Nanobody variants against a Rhizophagus irregularis BTB domain-containing protein

The starting design was a 122-residue nanobody (VHH) set against a largely helical site on a BTB domain-containing protein from Rhizophagus irregularis. The target sequence may represent one domain of that protein. Nothing was measured: all structures and outcomes came from a structure prediction model.

Target: MYTGRVKDVLTDLEEWIDLLYGSSRFIIPFLIQKCEKSISKYVNNDNVEEITKIATDCGAEQLLRYCQKLESKNRDALYLLDI

Starting nanobody: DVQLVESGGGSVQAGGSLRLSCAASGRTSSISFYAWFRQAPGKEREFVVAIYVPEGIESYADSVKGRFTISVDNAKDTVYLQMNSLKPEDTAVYYCAAVLSYRSPDPGKEYWGLGTQVTVSS

Predicted complex (target, then binder):
Amino acid sequence: MYTGRVKDVLTDLEEWIDLLYGSSRFIIPFLIQKCEKSISKYVNNDNVEEITKIATDCGAEQLLRYCQKLESKNRDALYLLDI
Amino acid sequence: DVQLVESGGGSVQAGGSLRLSCAASGRTSSISFYAWFRQAPGKEREFVVAIYVPEGIESYADSVKGRFTISVDNAKDTVYLQMNSLKPEDTAVYYCAAVLSYRSPDPGKEYWGLGTQVTVSS
């Protein structure tokens, strides 16, 4: 039995998000967790808002907490610039 | 919309094999996931197997690993479940399900078939 074959079957962010939607709808916990871990590697300041919405829609709590942590750091950085 | 119609159910003795089919119609190009679920009388519906269509990634419930195989014929929009070494505890109504792609207008929307009965006798 195999998931995520040797060939790096999922190589971009959109494919991982597709997999997260399916696994969350079918409630496949190990696959959800794998998606959360993989998606978190792509999270950055440019996409964190969008990924937060996706994590909320899918009930992906670990990914959501990761994104919220990064968003909090972005707000702190803005305050340090006194704007 | 998407419609799913299962077939291939029936009665078989323990140790036997059956092959279920699920014909999808409608906006099938938007489907990213197919799955099989089953429900025995008096029990909750349980996950059997899923396949992520674009890359062919399969995920099986432990109770069916090594005995069941999912496959997809994209040309026919048909999903198959090959069930080998069947046991009485595999007796259930088997349901086909599909989930729409993240890129679709309705990301993650679910569709379900009406089910097909599988009966395995000792």

Numbering is sequential along each chain and follows no antibody scheme. The nanobody's F33, A35, F37, A97 and V99 gathered around target F26. CDR2 lay against target V9, L10, D18 and L19, while CDR3 ran along the helical face bearing E14, D18, Y21 and R25. Mutations refer to the nanobody, and each variant was compared with the baseline, the best design up to that point.

1. E55→G left predicted binding unchanged. This CDR2 glutamate had rested on target V9 and L10, close to the like charge of target E15. Glycine removed that charge but only grazed V9, so lost packing may have offset any relief from repulsion. The baseline kept E55.

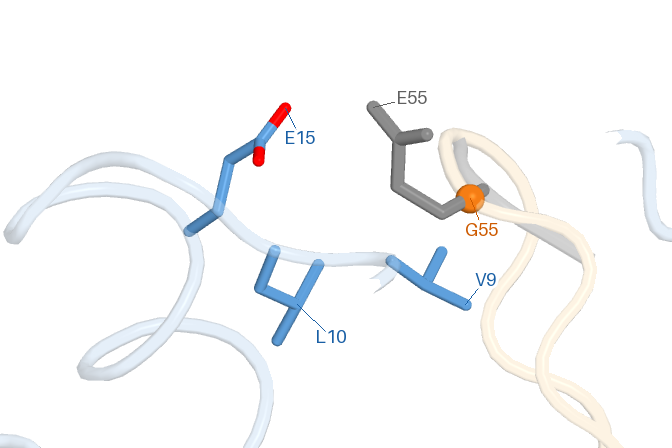
E55→G near target V9, L10 and E15, with the old side chain in gray, the new residue in orange and target residues in blue. Each close-up shows one of several predicted models, with close polar atoms joined by dashes; a bond that most other predictions lack is treated as absent in the text.

2. V99→G reduced predicted binding. The CDR3 valine had packed against target R25 and F26, and with glycine the model found no confident arrangement. Removing the branched side chain probably left a gap and loosened the loop. V99 stayed.

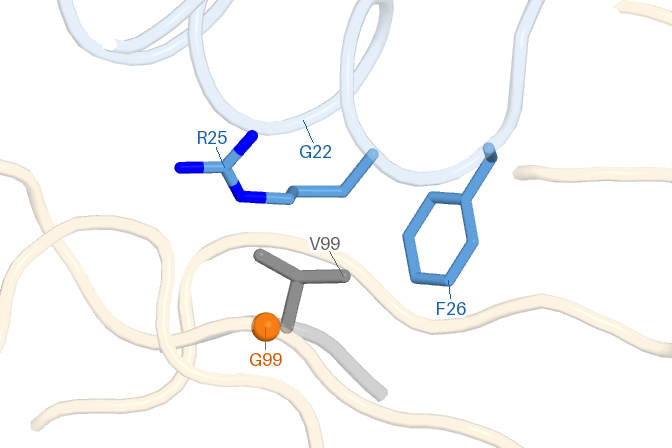
V99→G beside target G22, R25 and F26.

3. F33→Y, in CDR1, was disfavored by the calculation and dropped. Both rings lay against target L19, G22 and F26, so the contacts did not explain the decline. The added hydroxyl may have been hard to accommodate so close to the helix.

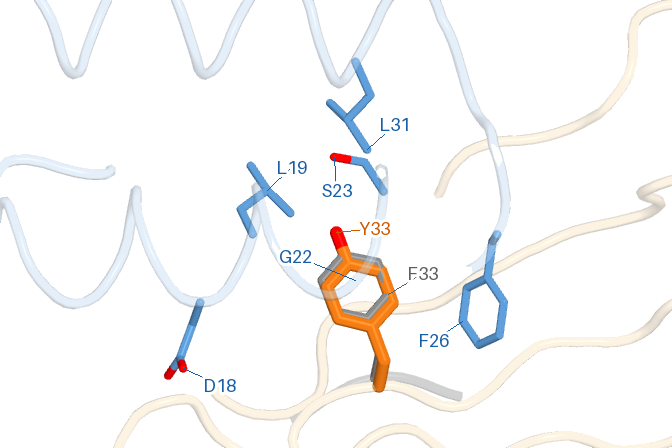
F33→Y among target D18, L19, G22 and F26.

4. F33→H improved predicted binding and became the baseline. Histidine stayed against target G22 and F26 but gave up the contact with L19, and no new interaction accounted for the gain. Taken with the tyrosine result, this suggested that a smaller ring suited the space.

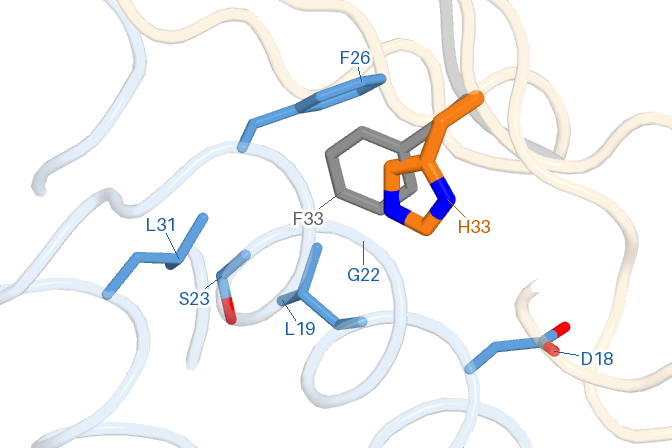
F33→H among target D18, L19, G22 and F26.

5. R103→N made no appreciable difference to predicted affinity. The CDR3 arginine had packed on target E14 and formed a salt bridge with it, whereas the short, neutral asparagine hardly reached it. The charge pair apparently contributed little. R103 remained in the baseline.

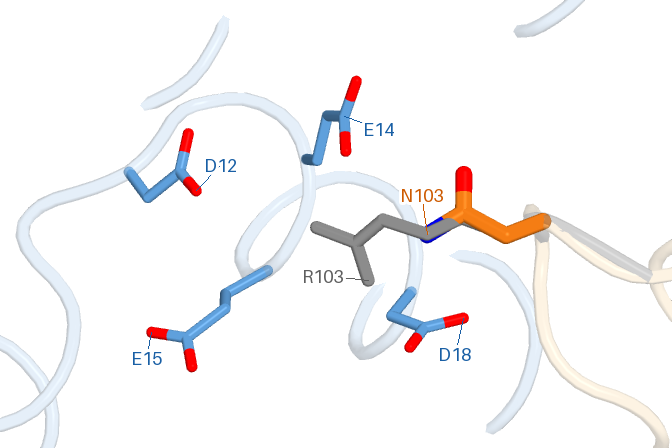
R103→N near target E14, E15 and D18.

6. With P107→R, predicted affinity rose, and the mutation was carried forward. Like the proline, this CDR3 arginine lay on target Y21, but its long, positive side chain also formed a salt bridge with target E50. Nanobody Y102 picked up a contact with target E14 as well. Either interaction could have helped, as could freeing the backbone from proline's constraint.

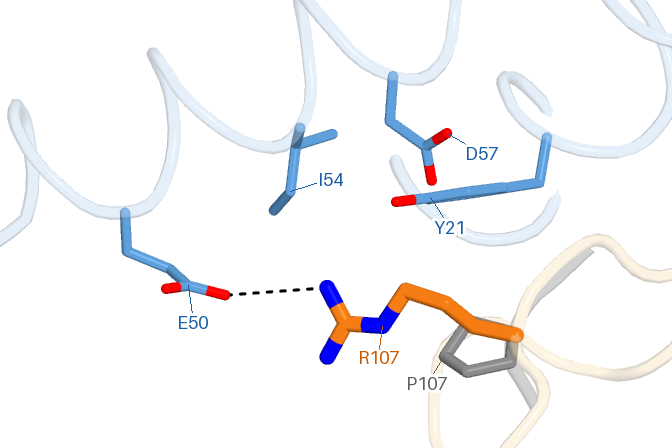
P107→R near target Y21, E50 and I54.

7. S32→A left predicted binding about the same and was not adopted at this step. Both serine and alanine at this CDR1 position only brushed target D18. The neighboring nanobody H33 gained a hydrogen bond to the D18 backbone, while nanobody Y102 lost its contact with target E14.

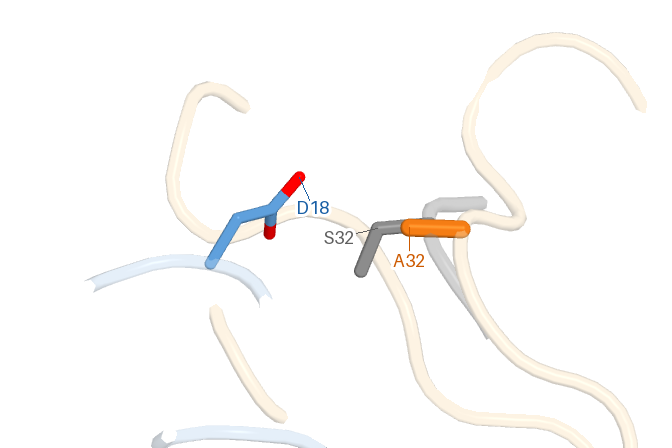
S32→A beside target D18.

8. E55→Y was neutral in the calculation. In this baseline the glutamate touched target L10 and E15. Tyrosine removed the like-charge pairing, extended the packing to target V9 and hydrogen-bonded to E15. The contacts looked more complementary but brought no clear benefit, and the baseline was kept.

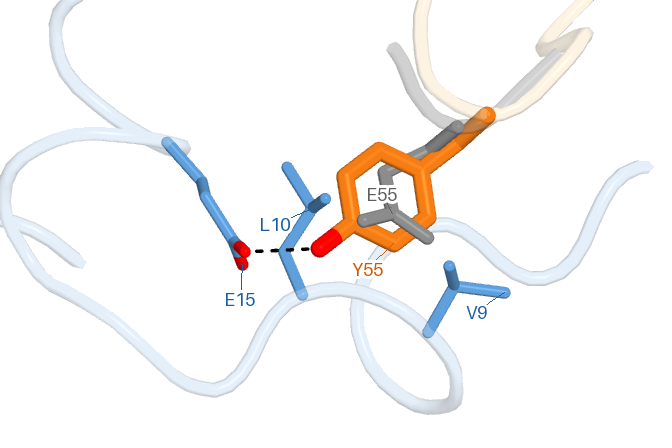
E55→Y against target V9, L10 and E15.

9. S32→A + E55→Y + R103→H + D106→E improved predicted binding, and all four entered the baseline. A32 still only brushed target D18, and Y55 covered target V9, L10 and E15 without the nearby like charge. H103 packed on target E14 with no salt bridge, while CDR3 position 106 had no lasting target contact before or after. Nanobody H33 gained hydrogen bonds to the backbone of target D18 and G22, and nanobody R107 lost its salt bridge to target E50. Better anchoring of H33 was a plausible explanation, but no single mutation could be credited: the first two had been neutral alone, and the others were not tested separately.

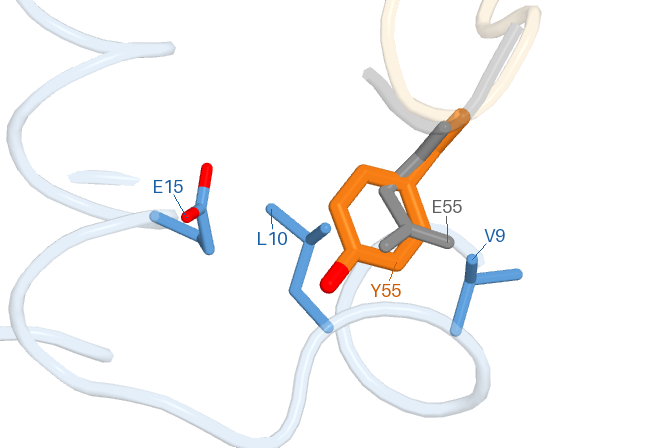
E55→Y, one of this variant's mutations, with target V9, L10 and E15.

10. After A97→G, predicted affinity held steady. The alanine at the base of CDR3 had packed on target F26, which glycine scarcely touched. Nanobody W112 came into contact with that ring and may have compensated for the missing methyl group. A97 was retained.

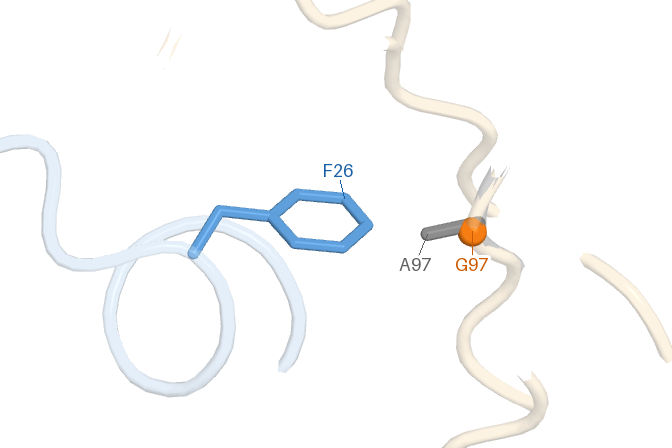
A97→G beside target F26.

11. Y52→D sharply reduced predicted binding and was discarded. The CDR2 tyrosine had hydrogen-bonded to target E15 and D18 while packing on D18 and L19. Aspartate kept the L19 contact but lost the hydrogen bonds and placed a negative charge near D18. Repulsion and the missing ring probably outweighed a new contact between nanobody H33 and target D18.

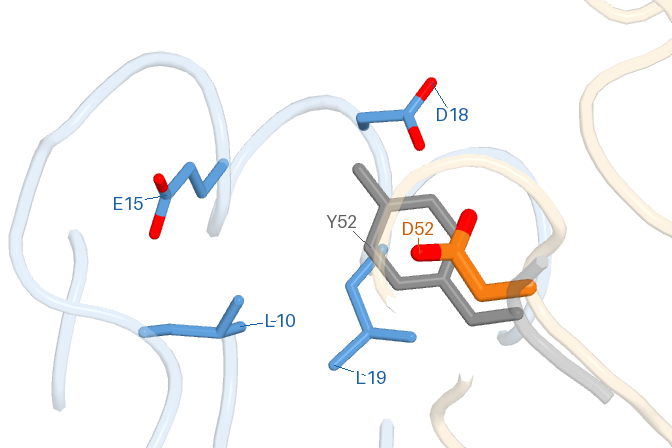
Y52→D near target E15, D18 and L19.

12. Y55→K did not noticeably shift predicted binding. Lysine preserved the tyrosine's packing on target V9 and L10 and formed a salt bridge with target E15. As at position 103, pairing with an acidic side chain seemed to count for little. Y55 stayed.

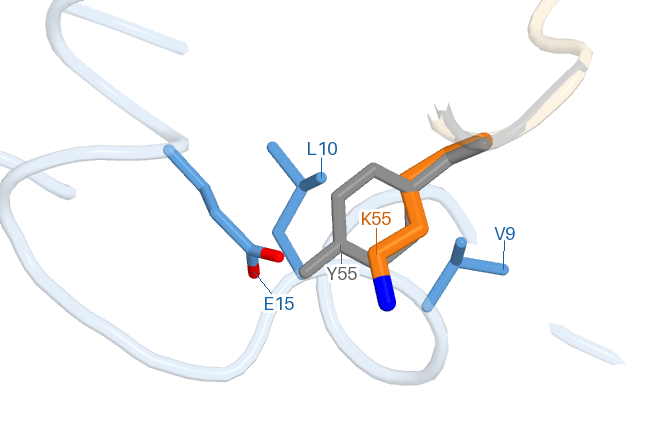
Y55→K against target V9, L10 and E15.

13. E58→Q was neither favored nor disfavored by the calculation, and was not kept. The CDR2 glutamate had made no persistent target contact, and the neutral glutamine only skimmed target Y2 and T3. The position appeared to be peripheral.

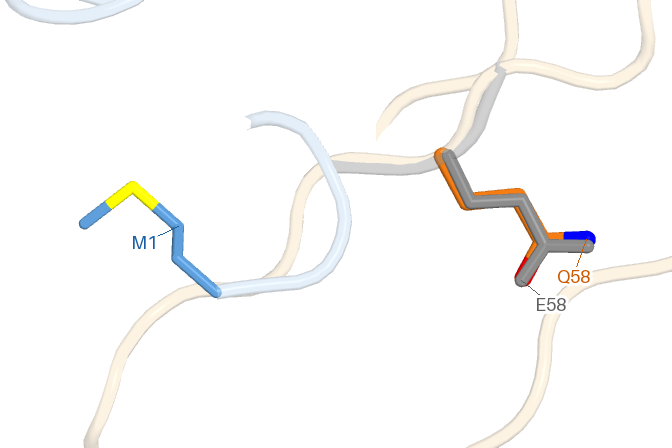
E58→Q near target M1.

14. With Y55→A, predicted binding was again unchanged. Alanine gave up the ring's packing on target V9, L10 and E15, leaving only a faint touch on L10. Together with the earlier substitutions here, this implied that the interface depended little on this side chain. The baseline kept tyrosine.

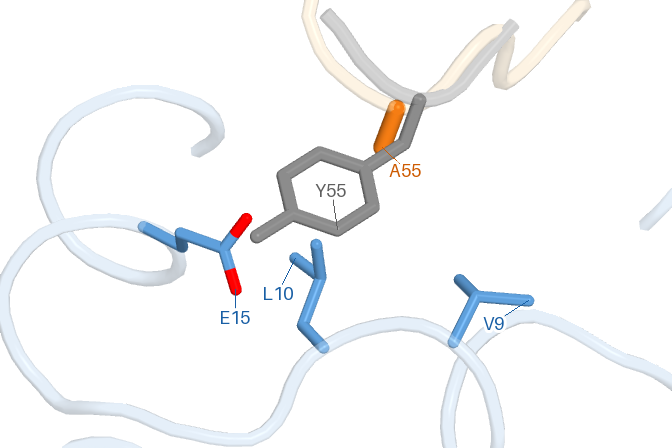
Y55→A near target V9, L10 and E15.

15. Predicted affinity fell steeply with V99→Q. The valine's snug contact with target R25 and F26 gave way to an arrangement the model could not place confidently. Since both glycine and the longer, polar glutamine were disfavored, the site probably called for a compact hydrophobic side chain. V99 was retained.

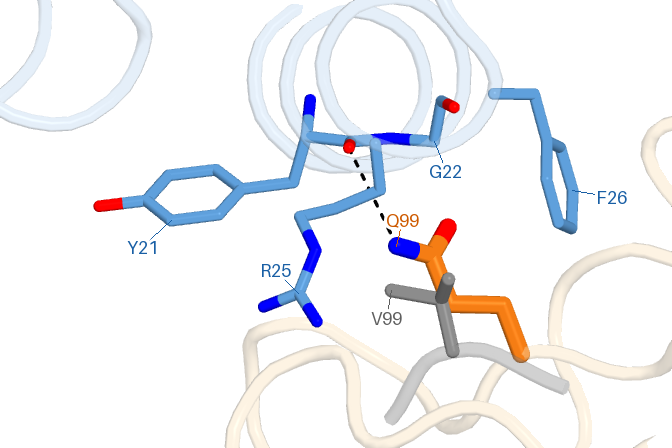
V99→Q among target Y21, G22, R25 and F26.

16. G108→H was strongly disfavored by the calculation and set aside. The backbone of this CDR3 glycine had hydrogen-bonded to target R25, and histidine lost that bond while packing on target Y21. Nanobody Y102 lost contact with target E14 and I54, and H33 lost its bond to target G22, although nanobody S59 gained a contact with target F30. Such widespread changes suggested that the added bulk displaced the loop and shifted the binder.

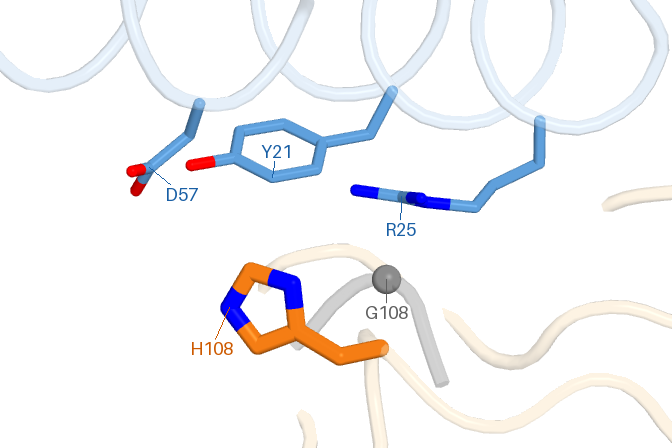
G108→H near target Y21, R25 and D57.

17. E110→D reduced predicted binding, so E110 stayed. Both CDR3 residues packed on target R25, and aspartate even added a salt bridge to it, but nanobody Y102 lost its contact with target E14. The shorter side chain may have pulled the loop out of position, though the contacts did not settle the cause.

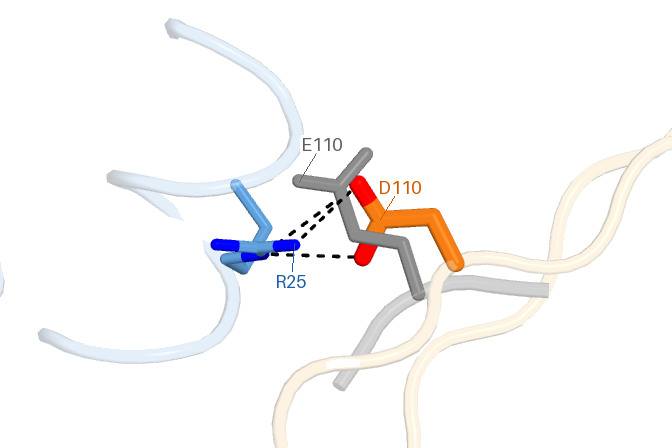
E110→D beside target R25.

The best design overall was variant 9, which carried S32→A + F33→H + E55→Y + R103→H + D106→E + P107→R. Its predicted binding was greatly improved over the start, and its interface was modelled with confidence.

Final nanobody: DVQLVESGGGSVQAGGSLRLSCAASGRTSSIAHYAWFRQAPGKEREFVVAIYVPYGIESYADSVKGRFTISVDNAKDTVYLQMNSLKPEDTAVYYCAAVLSYHSPERGKEYWGLGTQVTVSS

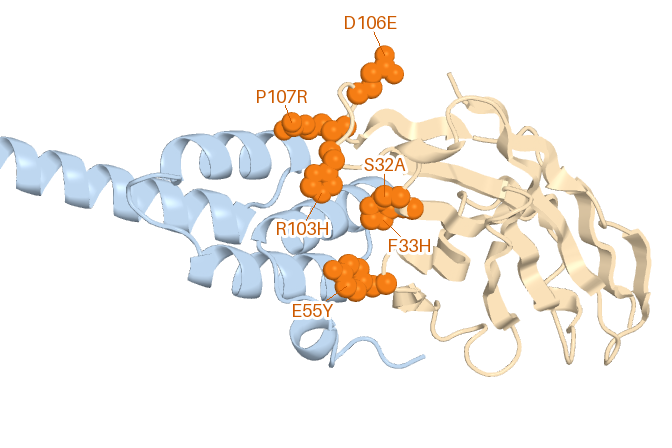
The final complex, with the target in pale blue, the nanobody in pale orange and side chains that differ from the start as orange spheres.

The predictions favored a close fit along the target helix from D18 to F26. On the nanobody, that meant a compact hydrophobic valine at 99 against target R25 and F26, and histidine at 33, whose small ring could hydrogen-bond to the helix backbone. Tyrosine at 52 supplied packing and hydrogen bonds to target E15 and D18. In CDR3, the calculation preferred glycine at 108 and glutamate at 110 beside target R25, and arginine over proline at 107 on target Y21. Nanobody F37, S101 and Y102 also sat in the interface but were never varied.

Positions 32, 55, 58, 97 and 103 tolerated the substitutions tried, and a salt bridge alone was a poor guide to predicted affinity. The predictions argued against an acidic residue at 52, tyrosine at 33, an empty or longer polar position 99, bulk at 108 and a shorter acid at 110.